Interviewer: The target is an HTH araC/xylS-type domain-containing protein from Paraglaciecola.

Target sequence: MAKPKRFTAKQFTQQLDQVIDSLIEGKHVRPALIQTDVQIRDIAQAFAVNSATLRRWCQEHTALSPRQYLAIYRMGQAKYLLRMGLKPSKVSQRLAFTEHKNFSSVFKRTTNNTPSQFIQNHNNQ

Starting nanobody, numbered sequentially along the chain: QVQLQESGGGLVQAGGSLRLSCAASGSTVSDYSVTWYRQAPGKQREWVATMLFNGFTAYASSVEGRFTLSRDNAKNTVYLQMNSLKPEDTAVYYCNLLDGGREYWGQGTQVTVSS

In silico complex, binder last:
């Protein structure tokens, strides 16, 4: 059993964000990978730990599971892209969601708005 | 030495709003993941919401759409805006700063929502 690596919350989240970005970018470079969602095991592999260790680290630094973190991170990126004017279907593709319906459901669960509602709220600001 | 002070609790009618504050001293609040928990009498402590270091937020399904986190770095404070309050939101609310196995807690602030 590998000893836990000590991170600050800042160090951990920065490295985790970079790993997630790299995995999403890899799906664009290799179109065959676009049909698979980003997997927790791939994130854990990038940290050179097993999924149980990654789950423990996420809980310790963020109070979230890796699955929750991934969803929140991708939704933060999604909000940015929607504000830049990309249509919801294009945002779903760019962030490597396997289906647009899955994107809309996750977006609503994490932000309490559909992508369309978010765009309308942004335009009314 | 890190210290946290919650404030903003009180008695409010159902449908009302409150804004809780978690003010930190002895540290920079933006260097931590900041989490709100709540505990009603006779119940286990319940996760409410987390603000990650990068500013992204997550909410429990029971409060999503009604509660909003924000952060004011100049005041070193995290806020929990609570709208459309329900009697089931009645609890002592605690803020927590989390940094890799180190936890800092406030004393809690009481929120009471009457029907």
């Amino acid at each position: 059993m590998a000893k836990p690596k000590r991170f600050t919350a800042k160090q951990f989240t920065q490295q985790l964000d970079q790993v997630i970005d790299s995995l999403i970018e890899g799906k664009h470079v290799r179109p065959a990978l676009i049909q698979t969602d980003v997997q927790i095991r791939d994130i854990a592999q990038a940290f050179a730990v097993n999924s149980a260790t990654l789950r423990r680290w996420c809980q310790e630094h963020t109070a979230l599971s890796p699955r929750q973190y991934l969803a929140i991170y991708r939704m933060g990126q999604a909000k940015y892209l929607l504000r830049m004017g990309l249509k919801p279907s294009k945002v779903s593709q760019r962030l490597a969601f396997t289906e647009h319906k899955n994107f809309s459901s996750v977006f609503k669960r994490t932000t309490n708005n559909t992508p369309s509602q978010f765009i309308q709220n942004h335009n009314n600001q | 030495q890190v210290q946290l002070q919650e404030s903003g609790g009180g008695l409010v009618q159902a449908g009302g709003s409150l804004r809780l504050s978690c003010a930190a001293s002895g540290s920079t609040v933006s260097d931590y993941s900041v989490t709100w928990y709540r505990q009603a009498p006779g119940k286990q402590r319940e996760w409410v919401a987390t603000m990650l270091f990068n500013g992204f937020t997550a909410y429990a399904s029971s409060v999503e759409g009604r509660f909003t986190l924000s952060r004011d770095n100049a005041k070193n404070t995290v806020y929990l805006q609570m709208n459309s309050l329900k009697p089931e939101d009645t609890a002592v609310y605690y803020c927590n700063l989390l940094d890799g196995g180190r936890e800092y807690w406030g004393q809690g602030t009481q929120v009471t929502v009457s029907s």

Designer: All structures and binding effects here are model predictions, not experimental findings.

Interviewer: Is the nanobody with Ser33Lys + Phe56Trp predicted to be the better binder?

Designer: No, it is predicted to be far worse. In the starting binder, Ser33 in CDR1 hydrogen-bonds to the target's His61 backbone, and Phe56 in CDR2 rests on the target's helical Ile72, Tyr73 and Gly76. Both replacements are larger, so crowding is plausible, but the variant cannot be placed reliably. The starting design remains the current lead.

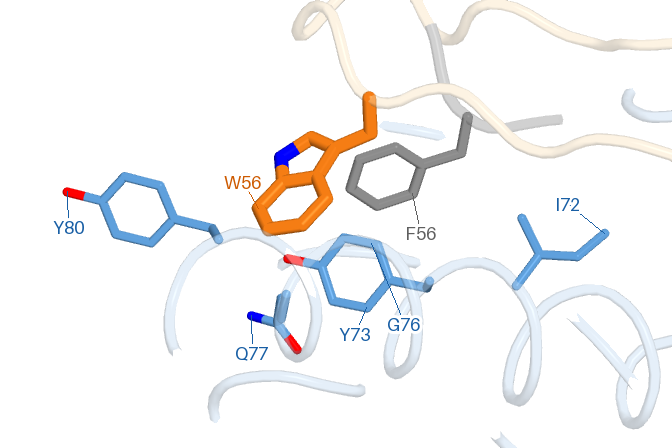
Phe56Trp near target Ile72, Tyr73 and Gly76, with the old side chain gray, the new one orange and target residues blue. Dashes in these pictures mark polar contacts in a single prediction; the discussion ignores those that don't recur across predictions.

Interviewer: Would Thr50Trp + Phe53Tyr bind less well than the current lead?

Designer: Yes, less well, by prediction. In CDR2, Thr50 only grazes target Thr62, Ala63 and Leu64, while Phe53 lies against target Lys10. Tryptophan may overfill the space at 50, though with the new binding arrangement uncertain, neither substitution can be singled out. Both are dropped.

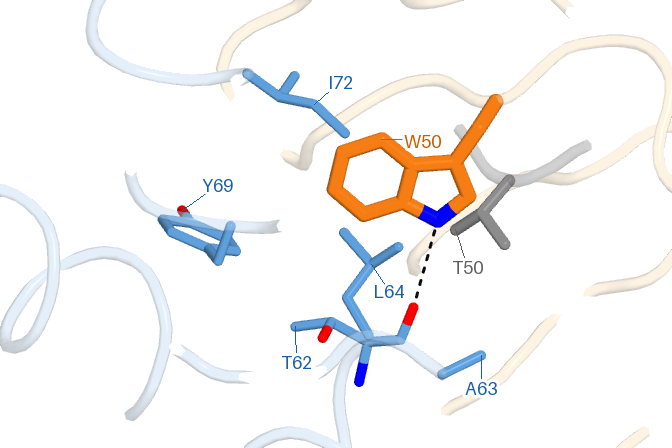
Thr50Trp beside target Thr62, Ala63 and Leu64.

Interviewer: If we make Leu52Ile + Phe53Ser, do we lose affinity?

Designer: No, we are predicted to gain it, and this becomes the current lead. Leu52 touches target Thr62, Leu64 and Tyr69, whereas isoleucine settles against Tyr69 and Ile72, a suitably hydrophobic surface. Ser53 trades the ring's contact with target Lys10 for a hydrogen bond to Thr13.

The binder's Asp31 now forms a salt bridge with Lys10, and its Tyr32 meets target Ala9. These gains may outweigh losing Ser33's hydrogen bond and the contacts of binder Trp47 and Ala58 with Leu64.

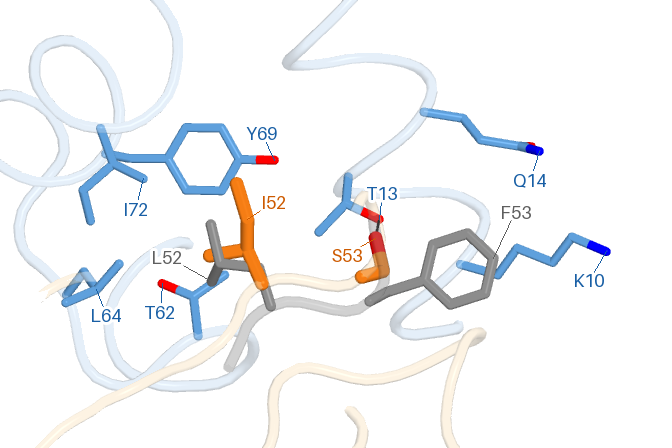
Leu52Ile + Phe53Ser with target Lys10, Thr13, Tyr69 and Ile72.

Interviewer: Should I worry about what Asn54Pro + Leu98Asn does to binding?

Designer: Yes, binding is predicted to worsen sharply, so the lead stands. Asn54 only brushes target Asp17 and Tyr73, but Leu98 in CDR3 covers the target from Glu60 to Ala63. No dependable pose emerges. Proline might distort CDR2, and the shorter asparagine might cover that stretch poorly.

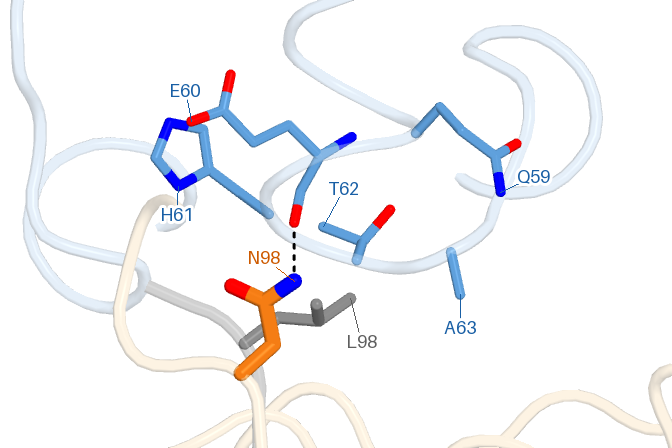
Leu98Asn beside target Glu60, His61, Thr62 and Ala63.

Interviewer: Does Leu98Phe + Asp99Ser make a better or a worse binder?

Designer: A worse one, the model says, and we leave it behind. Phe98 keeps leucine's contacts with target Glu60 and Ala63 but loses His61 and Thr62. Ser99 gives up aspartate's hydrogen bond to the target's Ala9 backbone. Binder Gly100 and Gly101 also lose backbone hydrogen bonds to His61 and Glu60, suggesting that CDR3 sits less snugly.

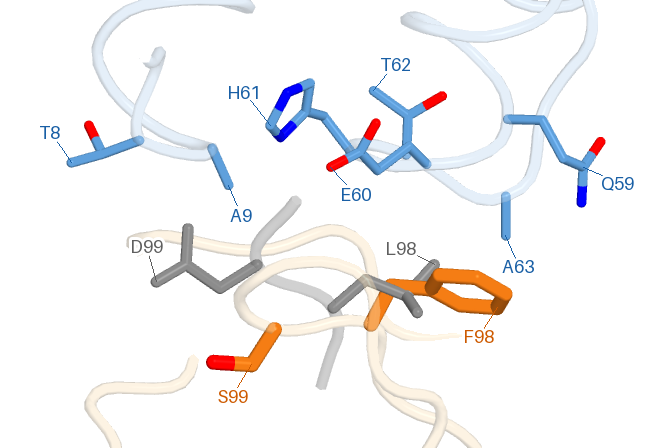
Leu98Phe + Asp99Ser with target Ala9, Glu60, His61 and Ala63.

Interviewer: Is binding preserved with Tyr32Gly + Gly101Tyr?

Designer: No, predicted binding is greatly reduced, and the lead is unchanged. Glycine removes the ring that meets target Ala9, while tyrosine adds bulk where Gly101 bonds backbone to backbone with target Glu60. Either could matter, but the variant's position is too uncertain to tell.

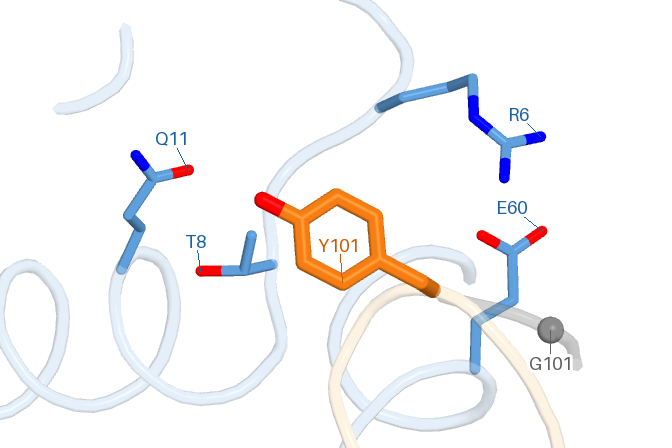
Gly101Tyr laid onto the earlier design's pose, near target Arg6 and Glu60.

Interviewer: Is Leu98Lys + Glu103Asp predicted to be the better binder?

Designer: Yes, predicted better, and it becomes the current lead. The contacts don't explain why. Of the stretch leucine covers, Lys98 retains only target Ala63, and Gly101 loses its bond to target Glu60. Neither acid at CDR3 position 103 holds a steady contact. A positive charge may suit the vicinity of Glu60, but no salt bridge appears.

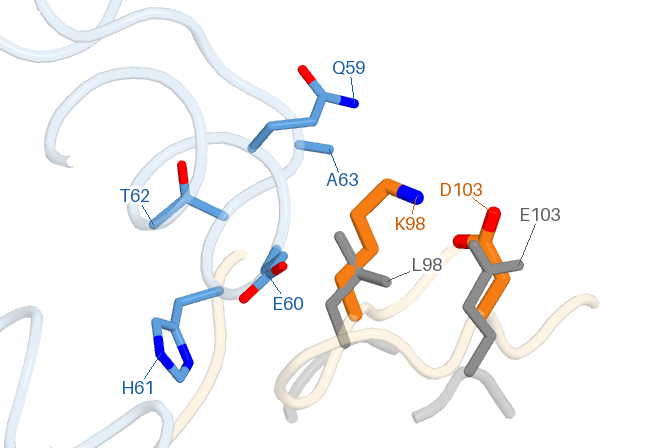
Leu98Lys + Glu103Asp with the target stretch from Gln59 to Ala63.

Interviewer: Would Ala58Thr + Gly100His bind less well than that?

Designer: Yes, far less well in the prediction, so neither is kept. Ala58 in CDR2 touches target Ile72, and Gly100 lies beside target Glu60 and His61. Both sites may lack room for larger residues, although the model gives no trustworthy complex to check.

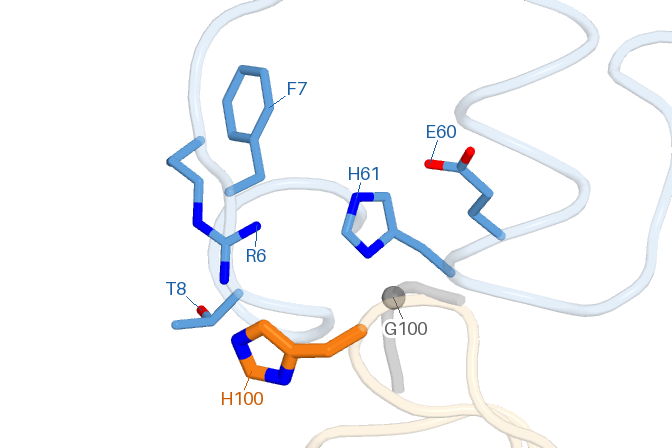
Gly100His laid onto the earlier design's pose, near target Glu60 and His61.

Interviewer: If we make Tyr32Pro + Ser33Arg, do we lose affinity?

Designer: Yes, predicted affinity falls steeply, and the lead stays. Tyr32 rests on target Ala9 and Ser33 on target Thr62, while the variant finds no clear seat. Proline could bend CDR1, and arginine could be too long for a site that accommodates serine.

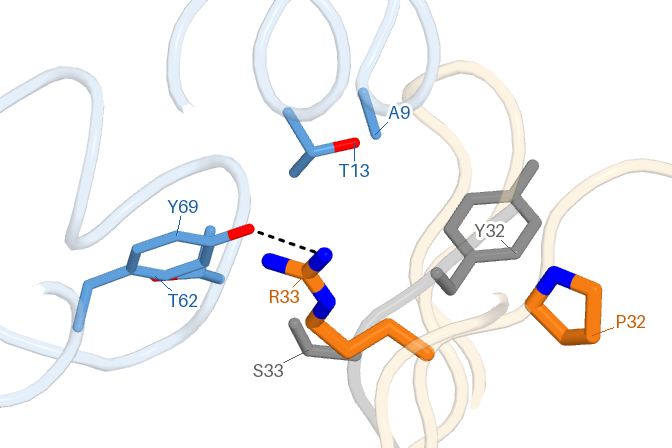
Tyr32Pro + Ser33Arg near target Ala9 and Thr62.

Interviewer: Is Tyr32His + Gly101Asn any cause for concern?

Designer: Yes, binding is expected to worsen, so we set it aside. His32 still touches target Ala9, and position 101 has no lasting contact before or after. The contacts offer no explanation, though histidine's smaller, more polar ring may cover alanine less well.

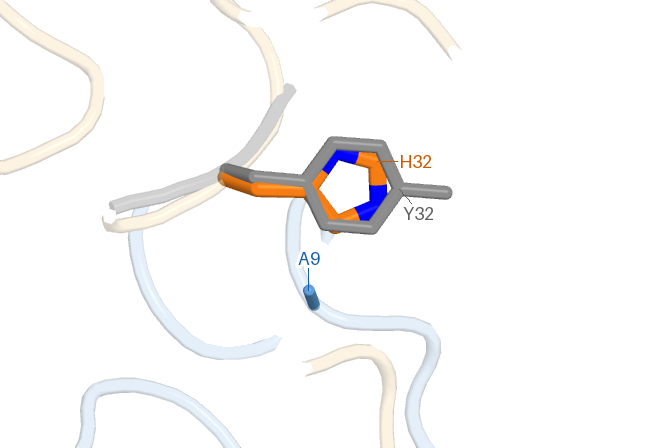
Tyr32His beside target Ala9.

Interviewer: How would you assess Ser33Leu + Gly101Leu, better or worse?

Designer: A far worse binder by prediction, and it is not carried forward. Ser33 sits against target Thr62, while Gly101 has no regular partner. The variant cannot be positioned with confidence. Like lysine and arginine, leucine may be too big at 33, but each comes paired with another substitution.

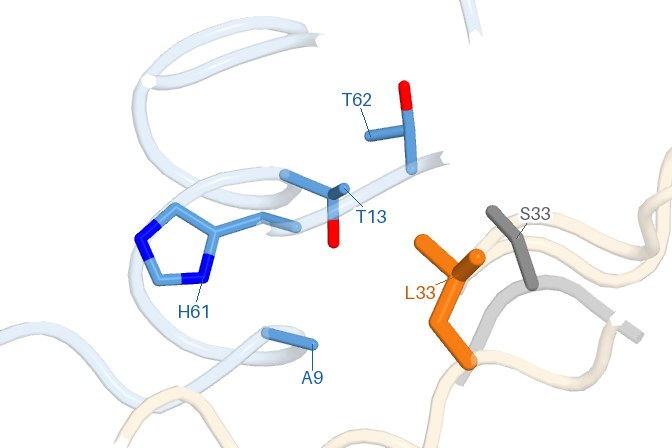
Ser33Leu near target His61 and Thr62.

Interviewer: Does Tyr32Asp + Ile52Thr preserve binding?

Designer: No, computed binding is reduced, and the lead holds. Asp32 hardly reaches target Ala9, and Thr52 leaves target Tyr69 and Ile72 for Thr62. Binder Asp31 also stops packing against Lys10, and Phe56 against Gly76 and Gln77.

There are gains, as binder Ser33 bonds to the His61 backbone, Thr35 meets Ala63 and Trp47 meets Leu64. Apparently they don't repay the lost hydrophobic contact with the helices.

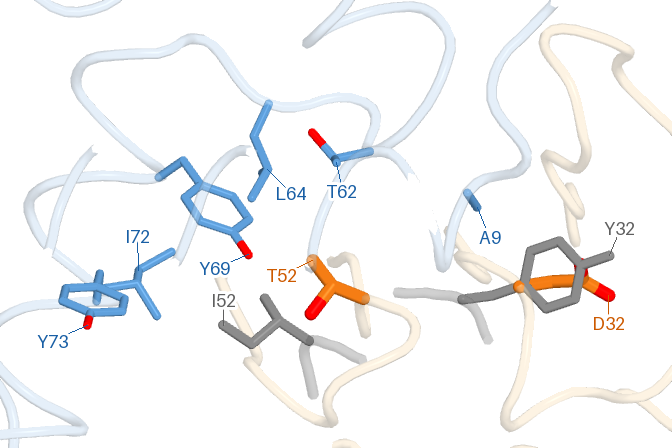
Tyr32Asp + Ile52Thr with target Ala9, Thr62, Tyr69 and Ile72.

Interviewer: Is Ala58Gly predicted to be the better binder?

Designer: Yes, predicted better, making it the current lead. Removing the methyl group nearly ends this position's contact with target Ile72, yet others appear. The framework's Trp47 meets target Leu64, framework Glu64 gains a backbone hydrogen bond with target Asn112, and binder Asp99 nestles against Ala9. This lone substitution earns the credit, perhaps by letting the surfaces settle closer.

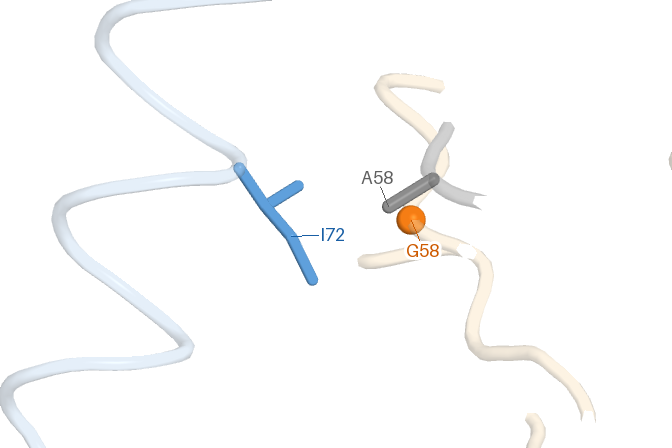
Ala58Gly beside target Ile72.

Interviewer: Would Thr50Ser + Gly101Arg bind less well than the current lead?

Designer: No, it is predicted to bind about as well, so the lead stays. Serine keeps threonine's contact with target Leu64. Gly101 skims target Glu60, whereas arginine brings its positive charge near target Arg6, a likely repulsion. Binder Gly100 gains a backbone bond to Glu60 while Lys98 loses a contact with His61, so the effects may cancel.

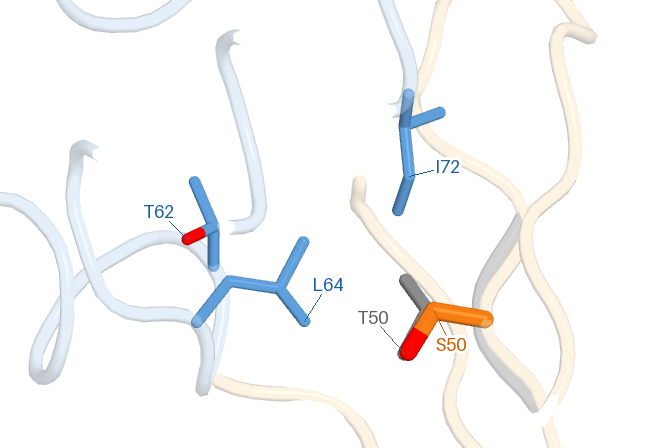
Thr50Ser near target Thr62, Leu64 and Ile72.

Interviewer: If we make Ser33Thr + Thr50Ser, do we lose affinity?

Designer: No, predicted affinity is kept, though without a gain the pair isn't adopted. Position 33 still touches target Thr62 and position 50 still touches Leu64, while binder Glu64 loses its packing against Asn112. Either small hydroxyl side chain seems to fit these sites.

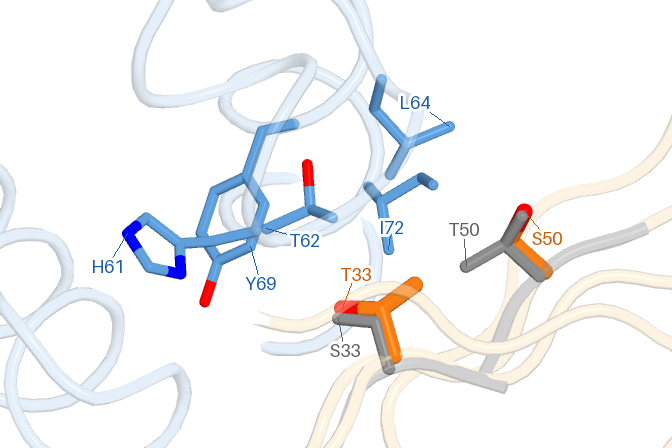
Ser33Thr + Thr50Ser with target Thr62 and Leu64.

Interviewer: Should Asp31Met + Ser33Thr worry me?

Designer: Yes, binding is predicted to worsen greatly, and we keep the lead. Thr33 still meets target Thr62, but uncharged Met31 forfeits the salt bridge and scarcely reaches target Lys10. Binder Lys98 and Asp99 also stop packing against Glu60 and Ala9. Since Thr33 is tolerated in the previous design, the missing charge is the likelier cause.

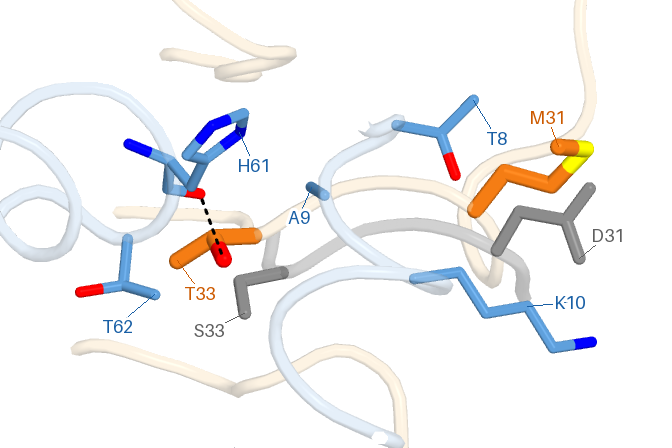
Asp31Met + Ser33Thr with target Lys10 and Thr62.

Interviewer: Does Asp99Phe turn this into a better or a worse binder?

Designer: A far worse one, as modelled, so aspartate stays. Asp99 lies against target Ala9 and hydrogen-bonds to its backbone. Phenylalanine's ring cannot make that bond and finds no stable contact, and neighboring Gly100 loses its bond to target His61. The aspartate probably helps anchor CDR3.

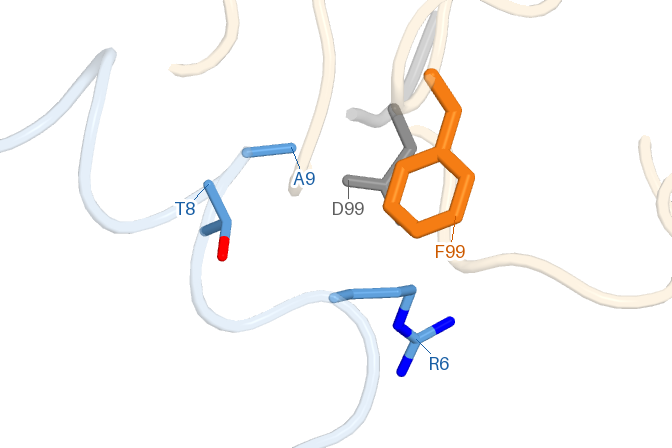
Asp99Phe near target Arg6, Thr8 and Ala9.

Interviewer: Which design comes out best overall?

Designer: The one carrying Leu52Ile + Phe53Ser + Ala58Gly + Leu98Lys + Glu103Asp. It is predicted to bind far better than the start, with a confidently modelled interface.

Its sequence is: QVQLQESGGGLVQAGGSLRLSCAASGSTVSDYSVTWYRQAPGKQREWVATMISNGFTGYASSVEGRFTLSRDNAKNTVYLQMNSLKPEDTAVYYCNLKDGGRDYWGQGTQVTVSS

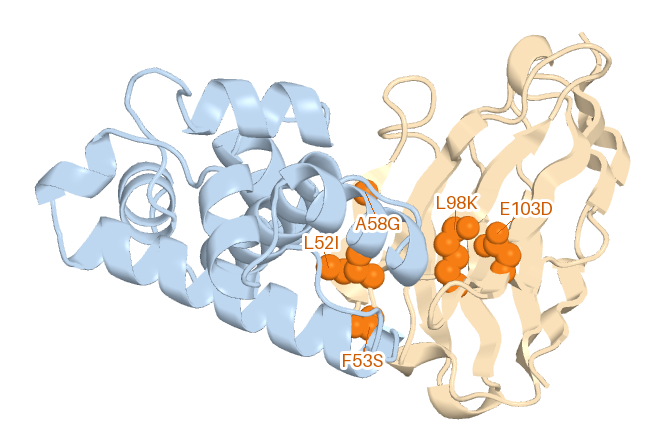
The whole final complex, with the target pale blue, the binder pale orange and side chains that differ from the start as orange spheres.

Interviewer: What does this target want from a binder?

Designer: Along the helix bearing target Ala9, Lys10 and Thr13, the predictions favor an acid at binder position 31 for Lys10, a small hydrogen-bonding residue at 53 for Thr13, and Tyr32 and Asp99 against Ala9. They favor hydrophobic Ile52 and Phe56 on the target helix running through Tyr69, Ile72 and Tyr73, with glycine at 58.

Near target Glu60 to Leu64, they favor serine or threonine at binder positions 33 and 50, with Trp47 against Leu64 and Gly100 bonding to His61. Lys98 fits here too, though its benefit is inseparable from Asp103's. Framework Glu64 extends the interface to target Thr110, Thr111 and Asn112.

The predictions argue against giving up the aspartates at 31 and 99. More tentatively, since the evidence comes from paired substitutions, they discourage replacing Tyr32, making 52 polar, putting proline at 54, or adding bulk at 33, 50 and 100.